# Side-chain substitutions in a nanobody modelled against a PH domain-containing protein

The target was a PH domain-containing protein from Rhabditida.

Target sequence, possibly a single domain of the protein: MLVNGRGLAQLCTDESYEAKLSGTLFLLQDGRWRSLHGILKANLLFLFNQPENVGVEAPCIILILEDCYMELCDDNATKRPYSFEVILKTTGRRFTFAADNFKSLERWISSLTVASLEYITITKQSFLEQLSGDEKKI

Starting nanobody, numbered sequentially rather than by an antibody scheme: QVQLQESGGGLVQPGGSLRLSCIASGRTLDGYSVGWFRQVPGKERTFVSGIILVIDITYYVNSVKGRFTISRDRAKNTVYLQMNSLKPEDTAVYYCAAGRPSSPKYYWGQGTQVTVSS

Predicted starting complex, target first:
Amino acid sequence: MLVNGRGLAQLCTDESYEAKLSGTLFLLQDGRWRSLHGILKANLLFLFNQPENVGVEAPCIILILEDCYMELCDDNATKRPYSFEVILKTTGRRFTFAADNFKSLERWISSLTVASLEYITITKQSFLEQLSGDEKKI
Amino acid sequence: QVQLQESGGGLVQPGGSLRLSCIASGRTLDGYSVGWFRQVPGKERTFVSGIILVIDITYYVNSVKGRFTISRDRAKNTVYLQMNSLKPEDTAVYYCAAGRPSSPKYYWGQGTQVTVSS
């Protein structure tokens, strides 16, 4: 994980990673809904203030989809339809998002879920390969 | 390519019930999400309810929560919308739509008329 915004912006535009999904996504922050442009690559969700900022400025938020799950929100509680949470199991941190319609909700929640599951699969396989190498040494 | 056909519309009194069917052919609905939309003449098509198959979740707009139920019969490749406690404002042409997460596009049925009138 790069720690500076310029390096993170370069990773987002790295063509070795095909975007799984990009589009509008709303984030609940300090009691307000913030309209963002999201780009999902591998297990990283990059959030920009505007689509025009991609490749020009650093993302304002980067979310690592590692050991997480998603739940629909009660629309009355969030005061916005098509809202859902991403919950990071390791930290307990919660991010409340909303899509702008049912199709977008379906695409975002499905793509984020798949990205999280693929990360678990890749990590498990890398660990198993490491075990196999250790066995060969002995 | 999936092809959709709605049925089950008709005339019903306020407080009545109807069950709409969306029968898919050409492909199974496996891997699809299905939404019900409705349209009043002169207005845009609006979302009513949907099922997101990847995570097996149903979603309803507030105006139909508790009255409408979306369900699926995999063997018949069919999605249903059970509409209870119908009101005159539910009068519309109802459409089903199917799509996959990989595409922003829907495949649409031809629609079925629902009329709720005294």

All structures and binding effects described here were computed, and none was measured.

1. The first mutant was S33P + Y59R + P101L + S103T. In the starting nanobody, which served as the initial working design, S33 (CDR1) had hydrogen-bonded to target E106. Y59 (CDR2) had lain against target D75, Y82 and F102, hydrogen-bonding to D75 and the Y82 backbone. In CDR3, P101 had touched target E106 and S110, and the backbones of P101 and S103 had bonded to target R107 and K103, respectively. The combination was likely a major setback. No reliable complex emerged, and the loss could not be traced to any one substitution.

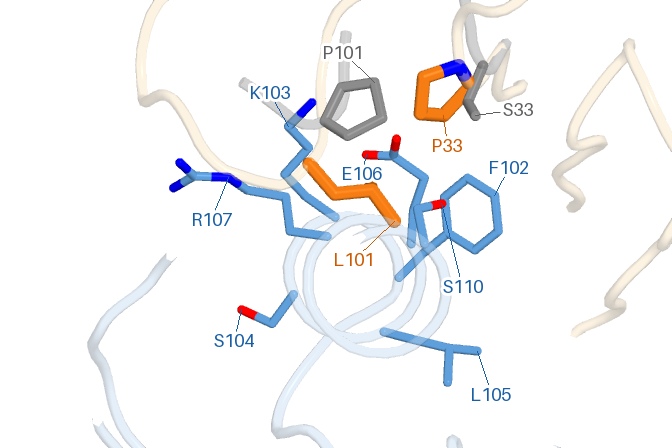
P101L and S33P overlaid on the earlier pose near target K103, E106, R107 and S110, with old side chains gray, new ones orange and target residues blue. Here and below, any dashes link polar atoms that lie close in one sampled model; the text follows the consensus of the predictions, so the two can differ.

2. S33K + G99Q replaced the serine bonded to target E106 and a CDR3 glycine that grazed target K103. By the model's reckoning, this mutant was a much weaker binder than the working design. Its position on the target was uncertain. Lysine might have paired with the glutamate, but both new side chains were long and may have lacked room.

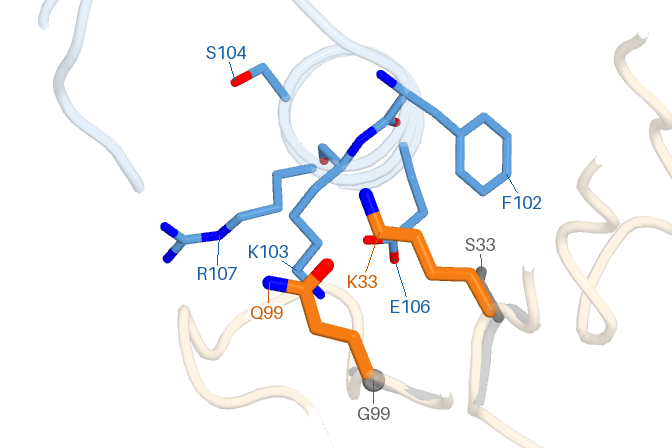
S33K and G99Q superimposed on the earlier pose, beside target K103 and E106.

3. Y59W changed only the tyrosine that met target D75, Y82 and F102. Carrying it, the nanobody was predicted to be severely impaired in binding. No dependable pose was found. Tryptophan is also aromatic, but its larger ring and differently placed hydrogen-bond donor probably could not reproduce the tyrosine's fit.

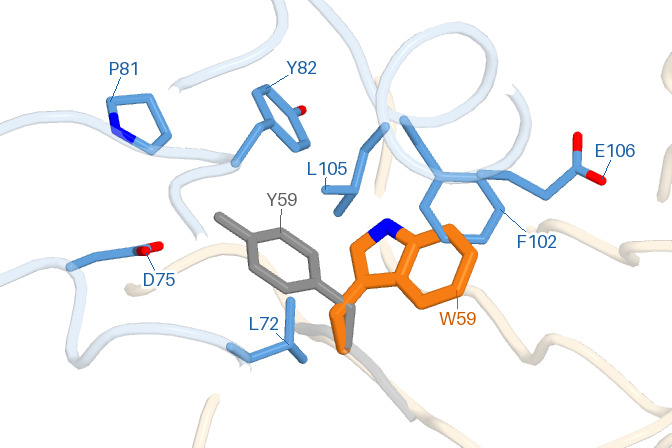
Y59W set on the earlier pose among target D75, Y82 and F102.

4. S33D + G35D + P104Q + Y106H altered CDR1 and CDR3 together. S33 had bonded to target E106, G35 had brushed target F102, and P104 and Y106 had rested on target R107 and K103, respectively. With these substitutions, the target was expected to find the nanobody a far looser partner. The model could not place it reliably. Acidic groups beside the target's glutamate and phenylalanine were plausible liabilities, though neither was tested alone.

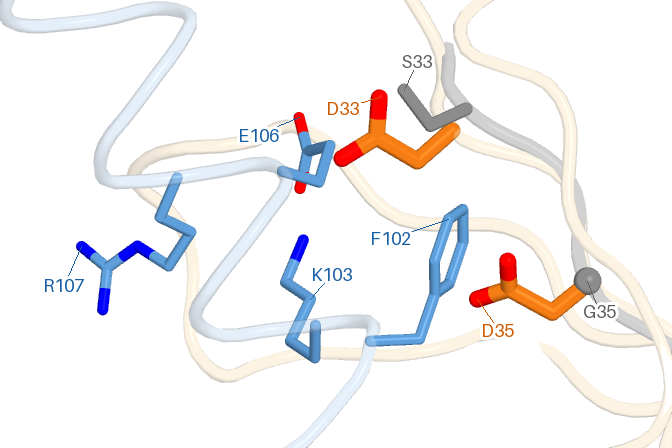
S33D and G35D overlaid on the earlier pose near target F102 and E106.

5. G50D + S102T replaced a CDR2 glycine at the edge of target F102 and a CDR3 serine whose backbone bonded to target R107. The pair was likely a serious setback. No trustworthy arrangement was obtained. Aspartate may have brought bulk and charge into a confined space, although the threonine could also have contributed.

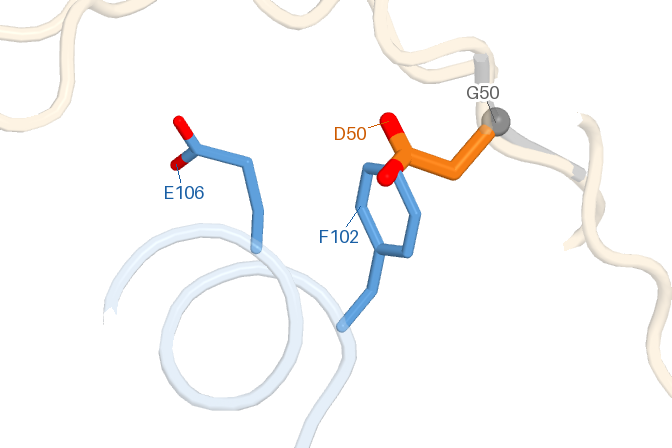
G50D superimposed on the earlier pose, with target F102 and E106.

6. S33A + Y59L + S103R + Y106W changed the nanobody's hydrogen-bonding partners for target E106 and D75, along with CDR3 residues that met target K103. The model rated this mutant far below the working design. Its pose was unresolved. Alanine and leucine lack the hydroxyls of serine and tyrosine, and arginine added positive charge near a target lysine, so several explanations remained open.

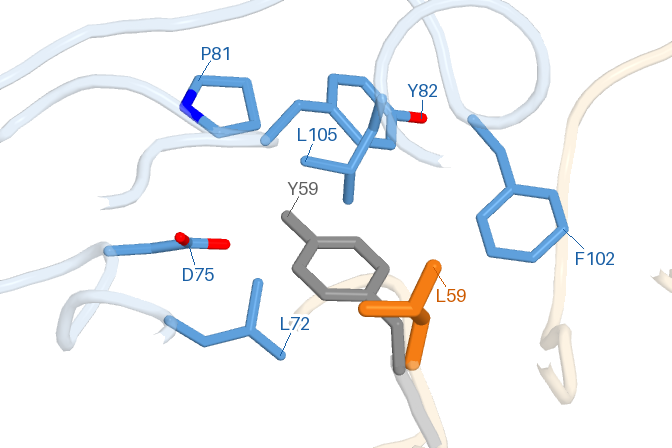
Y59L placed on the earlier pose near target L72, D75, Y82 and F102.

7. I51W + P104E replaced a CDR2 isoleucine that only skimmed target F102 and the proline resting on target R107. Carrying both, the nanobody showed improved predicted binding and became the working design. E104 kept the contact with R107 and added a salt bridge, a natural match of opposite charges. W51 remained peripheral, but nanobody I52 now reached target I109 and V54 reached target T113. Either substitution, or both, could have supplied the gain.

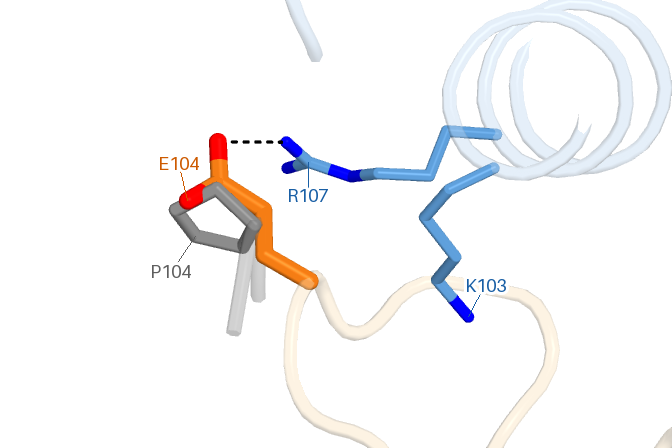
P104E beside target K103 and R107.

8. Y59F removed just the hydroxyl from the tyrosine, which now touched target L72 as well as D75, Y82 and F102. The target was predicted to find this mutant a much looser partner than the working design. No credible pose remained. Because the ring was preserved, the result suggested that hydrogen bonding to target D75 and the Y82 backbone mattered greatly, and that aromatic packing alone was insufficient.

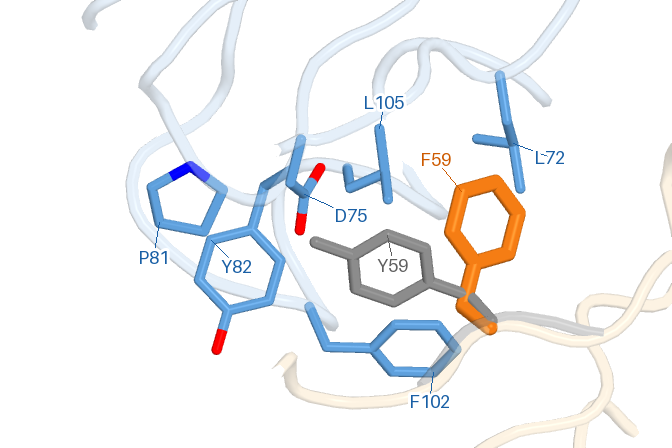
Y59F overlaid on the earlier pose among target L72, D75, Y82 and F102.

9. Y59F + S103N combined the same hydroxyl removal with a change to the serine whose backbone had bonded to target K103. This was likely a large setback. The complex was again poorly defined. Y59F alone could account for that, so the mutant showed only that asparagine did not compensate.

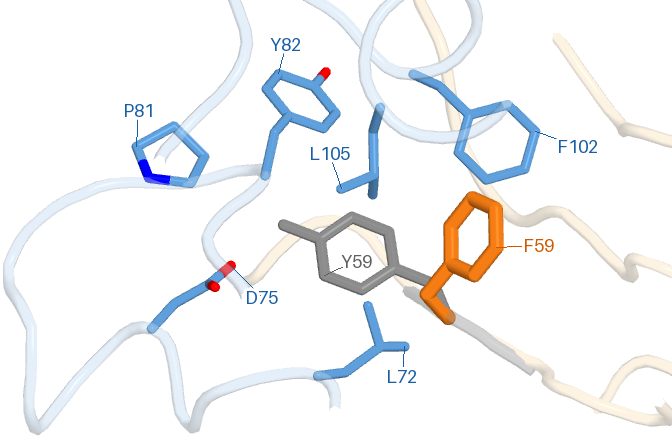
Y59F from the double mutant, set on the earlier pose near target D75 and Y82.

10. G50A added a methyl group to the glycine bordering target F102. By the model's reckoning, the mutant bound far more weakly than the working design. The pose shifted, leaving A50 in slight contact with target L72. Nanobody I52 lost target F102, L105 and I109, while framework F37 met target Y82 and F102, and T46 met target D75. Together with the earlier aspartate mutant, this suggested that the original pose left no room for a side chain at position 50.

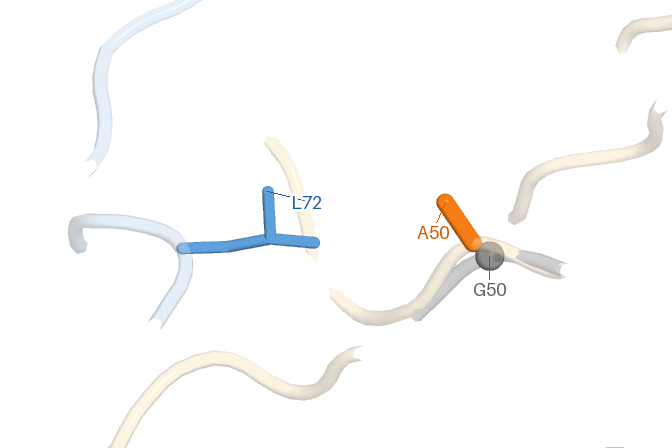
G50A near target L72, with the previous nanobody laid onto the new pose.

11. V54S + I57L + P101I + E104D spanned CDR2 and CDR3. V54 had rested on target S110 and T113, I57 on target L72, P101 lightly on the target helix from K103 to S110, and E104 against target R107. Carrying these substitutions, the nanobody was greatly impaired in modelled binding. S54 made no stable contact, L57 and I101 merely grazed target T113 and S110, respectively, and D104 kept the salt bridge without the packing. A general loosening of the fit was the probable cause.

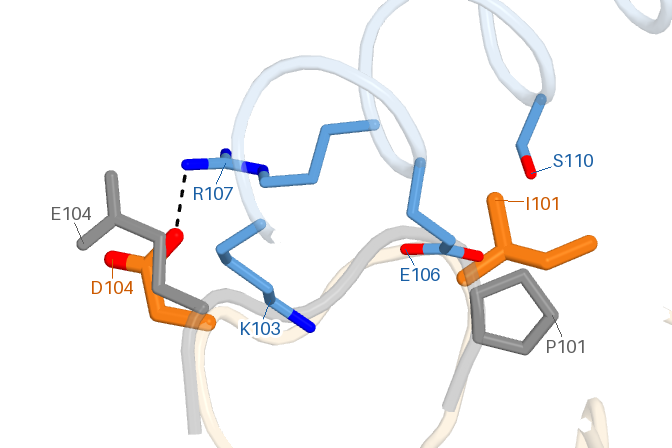
P101I and E104D along target K103, E106, R107 and S110.

12. S33G + V54L removed the side chain bonded to target E106 and enlarged the valine lying on target S110 and T113. The target was expected to find this a far looser partner. The model settled on no convincing pose. The missing hydroxyl fitted the earlier losses involving position 33, but crowding by leucine could not be excluded.

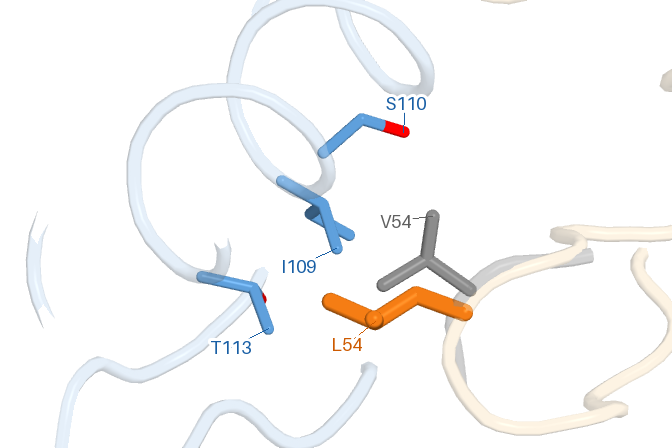
V54L superimposed on the earlier pose near target I109, S110 and T113.

13. E104W replaced the glutamate that lay against target R107 and formed a salt bridge with it. The substitution was likely an improvement, and the mutant became the working design. W104 spread across target L21, K103, S104 and R107. An indole can cover the aliphatic stems of lysine and arginine and interact with their positive charges, and this broader contact apparently outweighed the lost salt bridge.

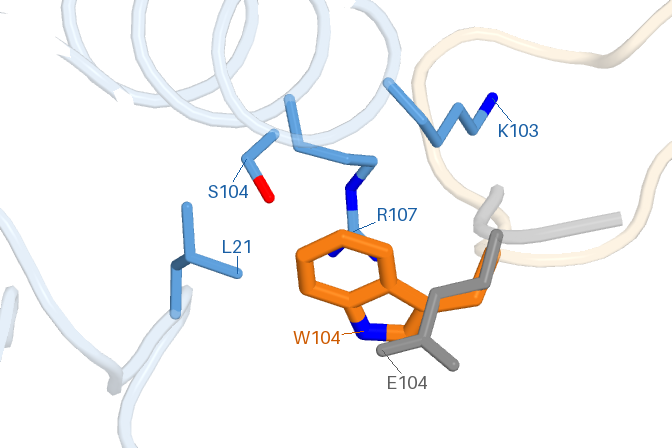
E104W among target L21, K103, S104 and R107.

14. R100E + S102G changed a CDR3 arginine whose backbone bonded to target K103 and a serine now only just touching target R107. The model judged this mutant a much weaker binder than the working design. E100 had no lasting contact, and G102 stayed marginal. Nanobody W104 gained a backbone hydrogen bond to target K103, but P101 and S103 lost theirs to the target, and Y59 no longer pressed against target D75. The loop seemed to have rearranged unfavorably.

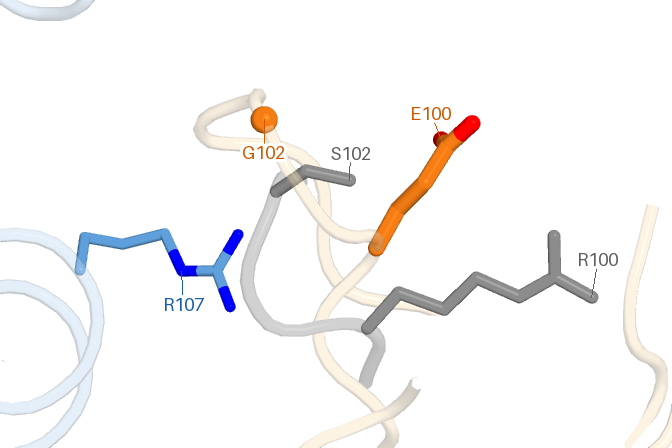
R100E and S102G with target R107.

15. V54S + P101L + S102N + W104D replaced the valine on target S110 and T113, the proline backbone-bonded to target R107, the serine beside it and the broadly contacting tryptophan. With this set, predicted binding was impaired relative to the working design. S54 kept only target S110. L101 retained the backbone bond and touched target E106, N102 remained marginal, and D104 formed a salt bridge with target R107. Reduced coverage at positions 54 and 104 may have outweighed the new contacts.

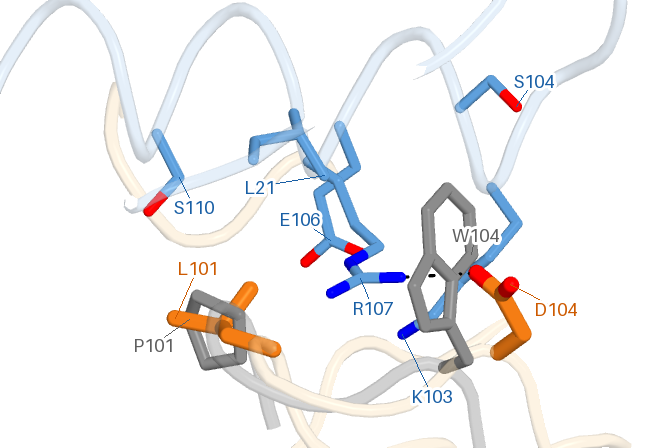
W104D and P101L near target L21, K103, E106 and R107.

16. P101E replaced only the proline whose backbone bonded to target R107. The target was predicted to find the mutant a much looser partner. The backbone bond survived, but nanobody S33 lost its packing against target E106. These modest changes did not fully explain the result. Repulsion from E106 was possible, as was loss of the rigidity that proline lends a loop, which would also fit the other mutants at this position.

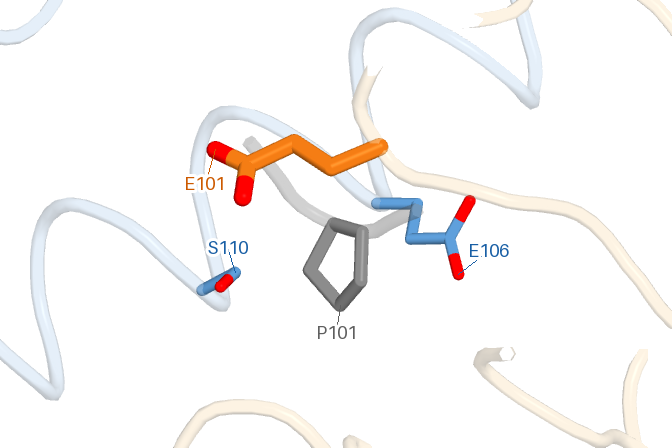
P101E beside target E106 and S110.

17. W51I restored the original isoleucine in place of the tryptophan that skimmed target F102. The reversion was likely a major setback. I51 was equally peripheral, yet nanobody I52 lost target L105 and I109, and V54 lost target S110. New contacts from nanobody I55 to target T113 and from P101 to target S110 evidently did not compensate. Tryptophan therefore appeared to help indirectly, perhaps by positioning CDR2.

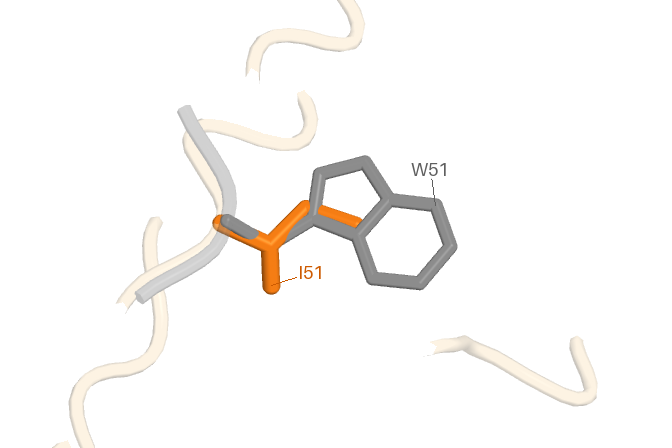
W51I, with no target residue close enough to be drawn.

18. I57L + R100E + S102G + W104E changed the isoleucine on target L72, the arginine backbone-bonded to target K103, the serine near target R107 and the tryptophan covering target L21, K103, S104 and R107. By the model's reckoning, this mutant was a stronger binder than the working design, which it replaced. L57 kept target L72, and nanobody I55 gained target M70 and L72. E100 only brushed target E106. Nanobody P101 and S103 lost their backbone hydrogen bonds, but the G102 backbone bonded to target E106 and R107. E104 bonded through its backbone to target K103 and restored the salt bridge with R107. Since R100E + S102G had fared badly alongside I57 and W104, the substitutions seemed to depend on one another, and none could be credited alone.

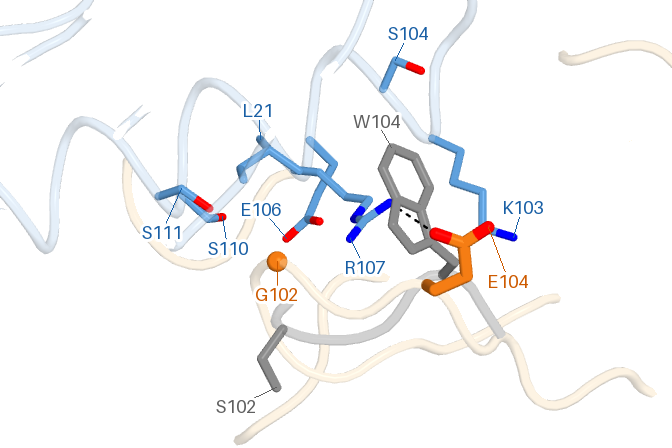
W104E and S102G near target K103, E106 and R107.

This last mutant was the best design overall. It differed from the start by I51W + I57L + R100E + S102G + P104E, was predicted to bind far better, and had a confidently modelled interface.

Final sequence: QVQLQESGGGLVQPGGSLRLSCIASGRTLDGYSVGWFRQVPGKERTFVSGWILVIDLTYYVNSVKGRFTISRDRAKNTVYLQMNSLKPEDTAVYYCAAGEPGSEKYYWGQGTQVTVSS

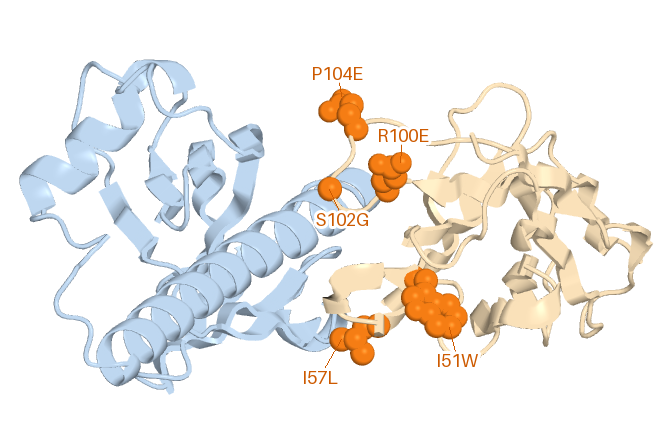
The final complex, with the target pale blue, the nanobody pale orange and side chains that differ from the start shown as orange spheres.

The predictions favored a nanobody that covered the target helix from F102 to T113 and the neighboring M70, L72, D75 and Y82. Tyrosine was preferred at nanobody position 59, where it combined ring packing with hydrogen bonds to target D75 and the Y82 backbone. Nanobody I52, V54, I55 and L57 supplied aliphatic contacts, apparently supported by W51, while framework F47 lay against target Y82 and F102 and K65 paired with target D75. Serine at position 33 suited target E106, although it was never changed alone.

In CDR3, the predictions favored either glutamate at position 104, to pair with target R107, or tryptophan, to cover the surrounding surface, depending on the other residues present. The best design combined the glutamate with backbone hydrogen bonds from G102 and kept Y106 against target K103. The changes to avoid, on these predictions, were replacing Y59, adding a side chain at G50, returning W51 to isoleucine and placing glutamate at position 101. Every mutant that altered S33, V54 or P101 also ranked lower, though mostly in combinations that left the cause uncertain.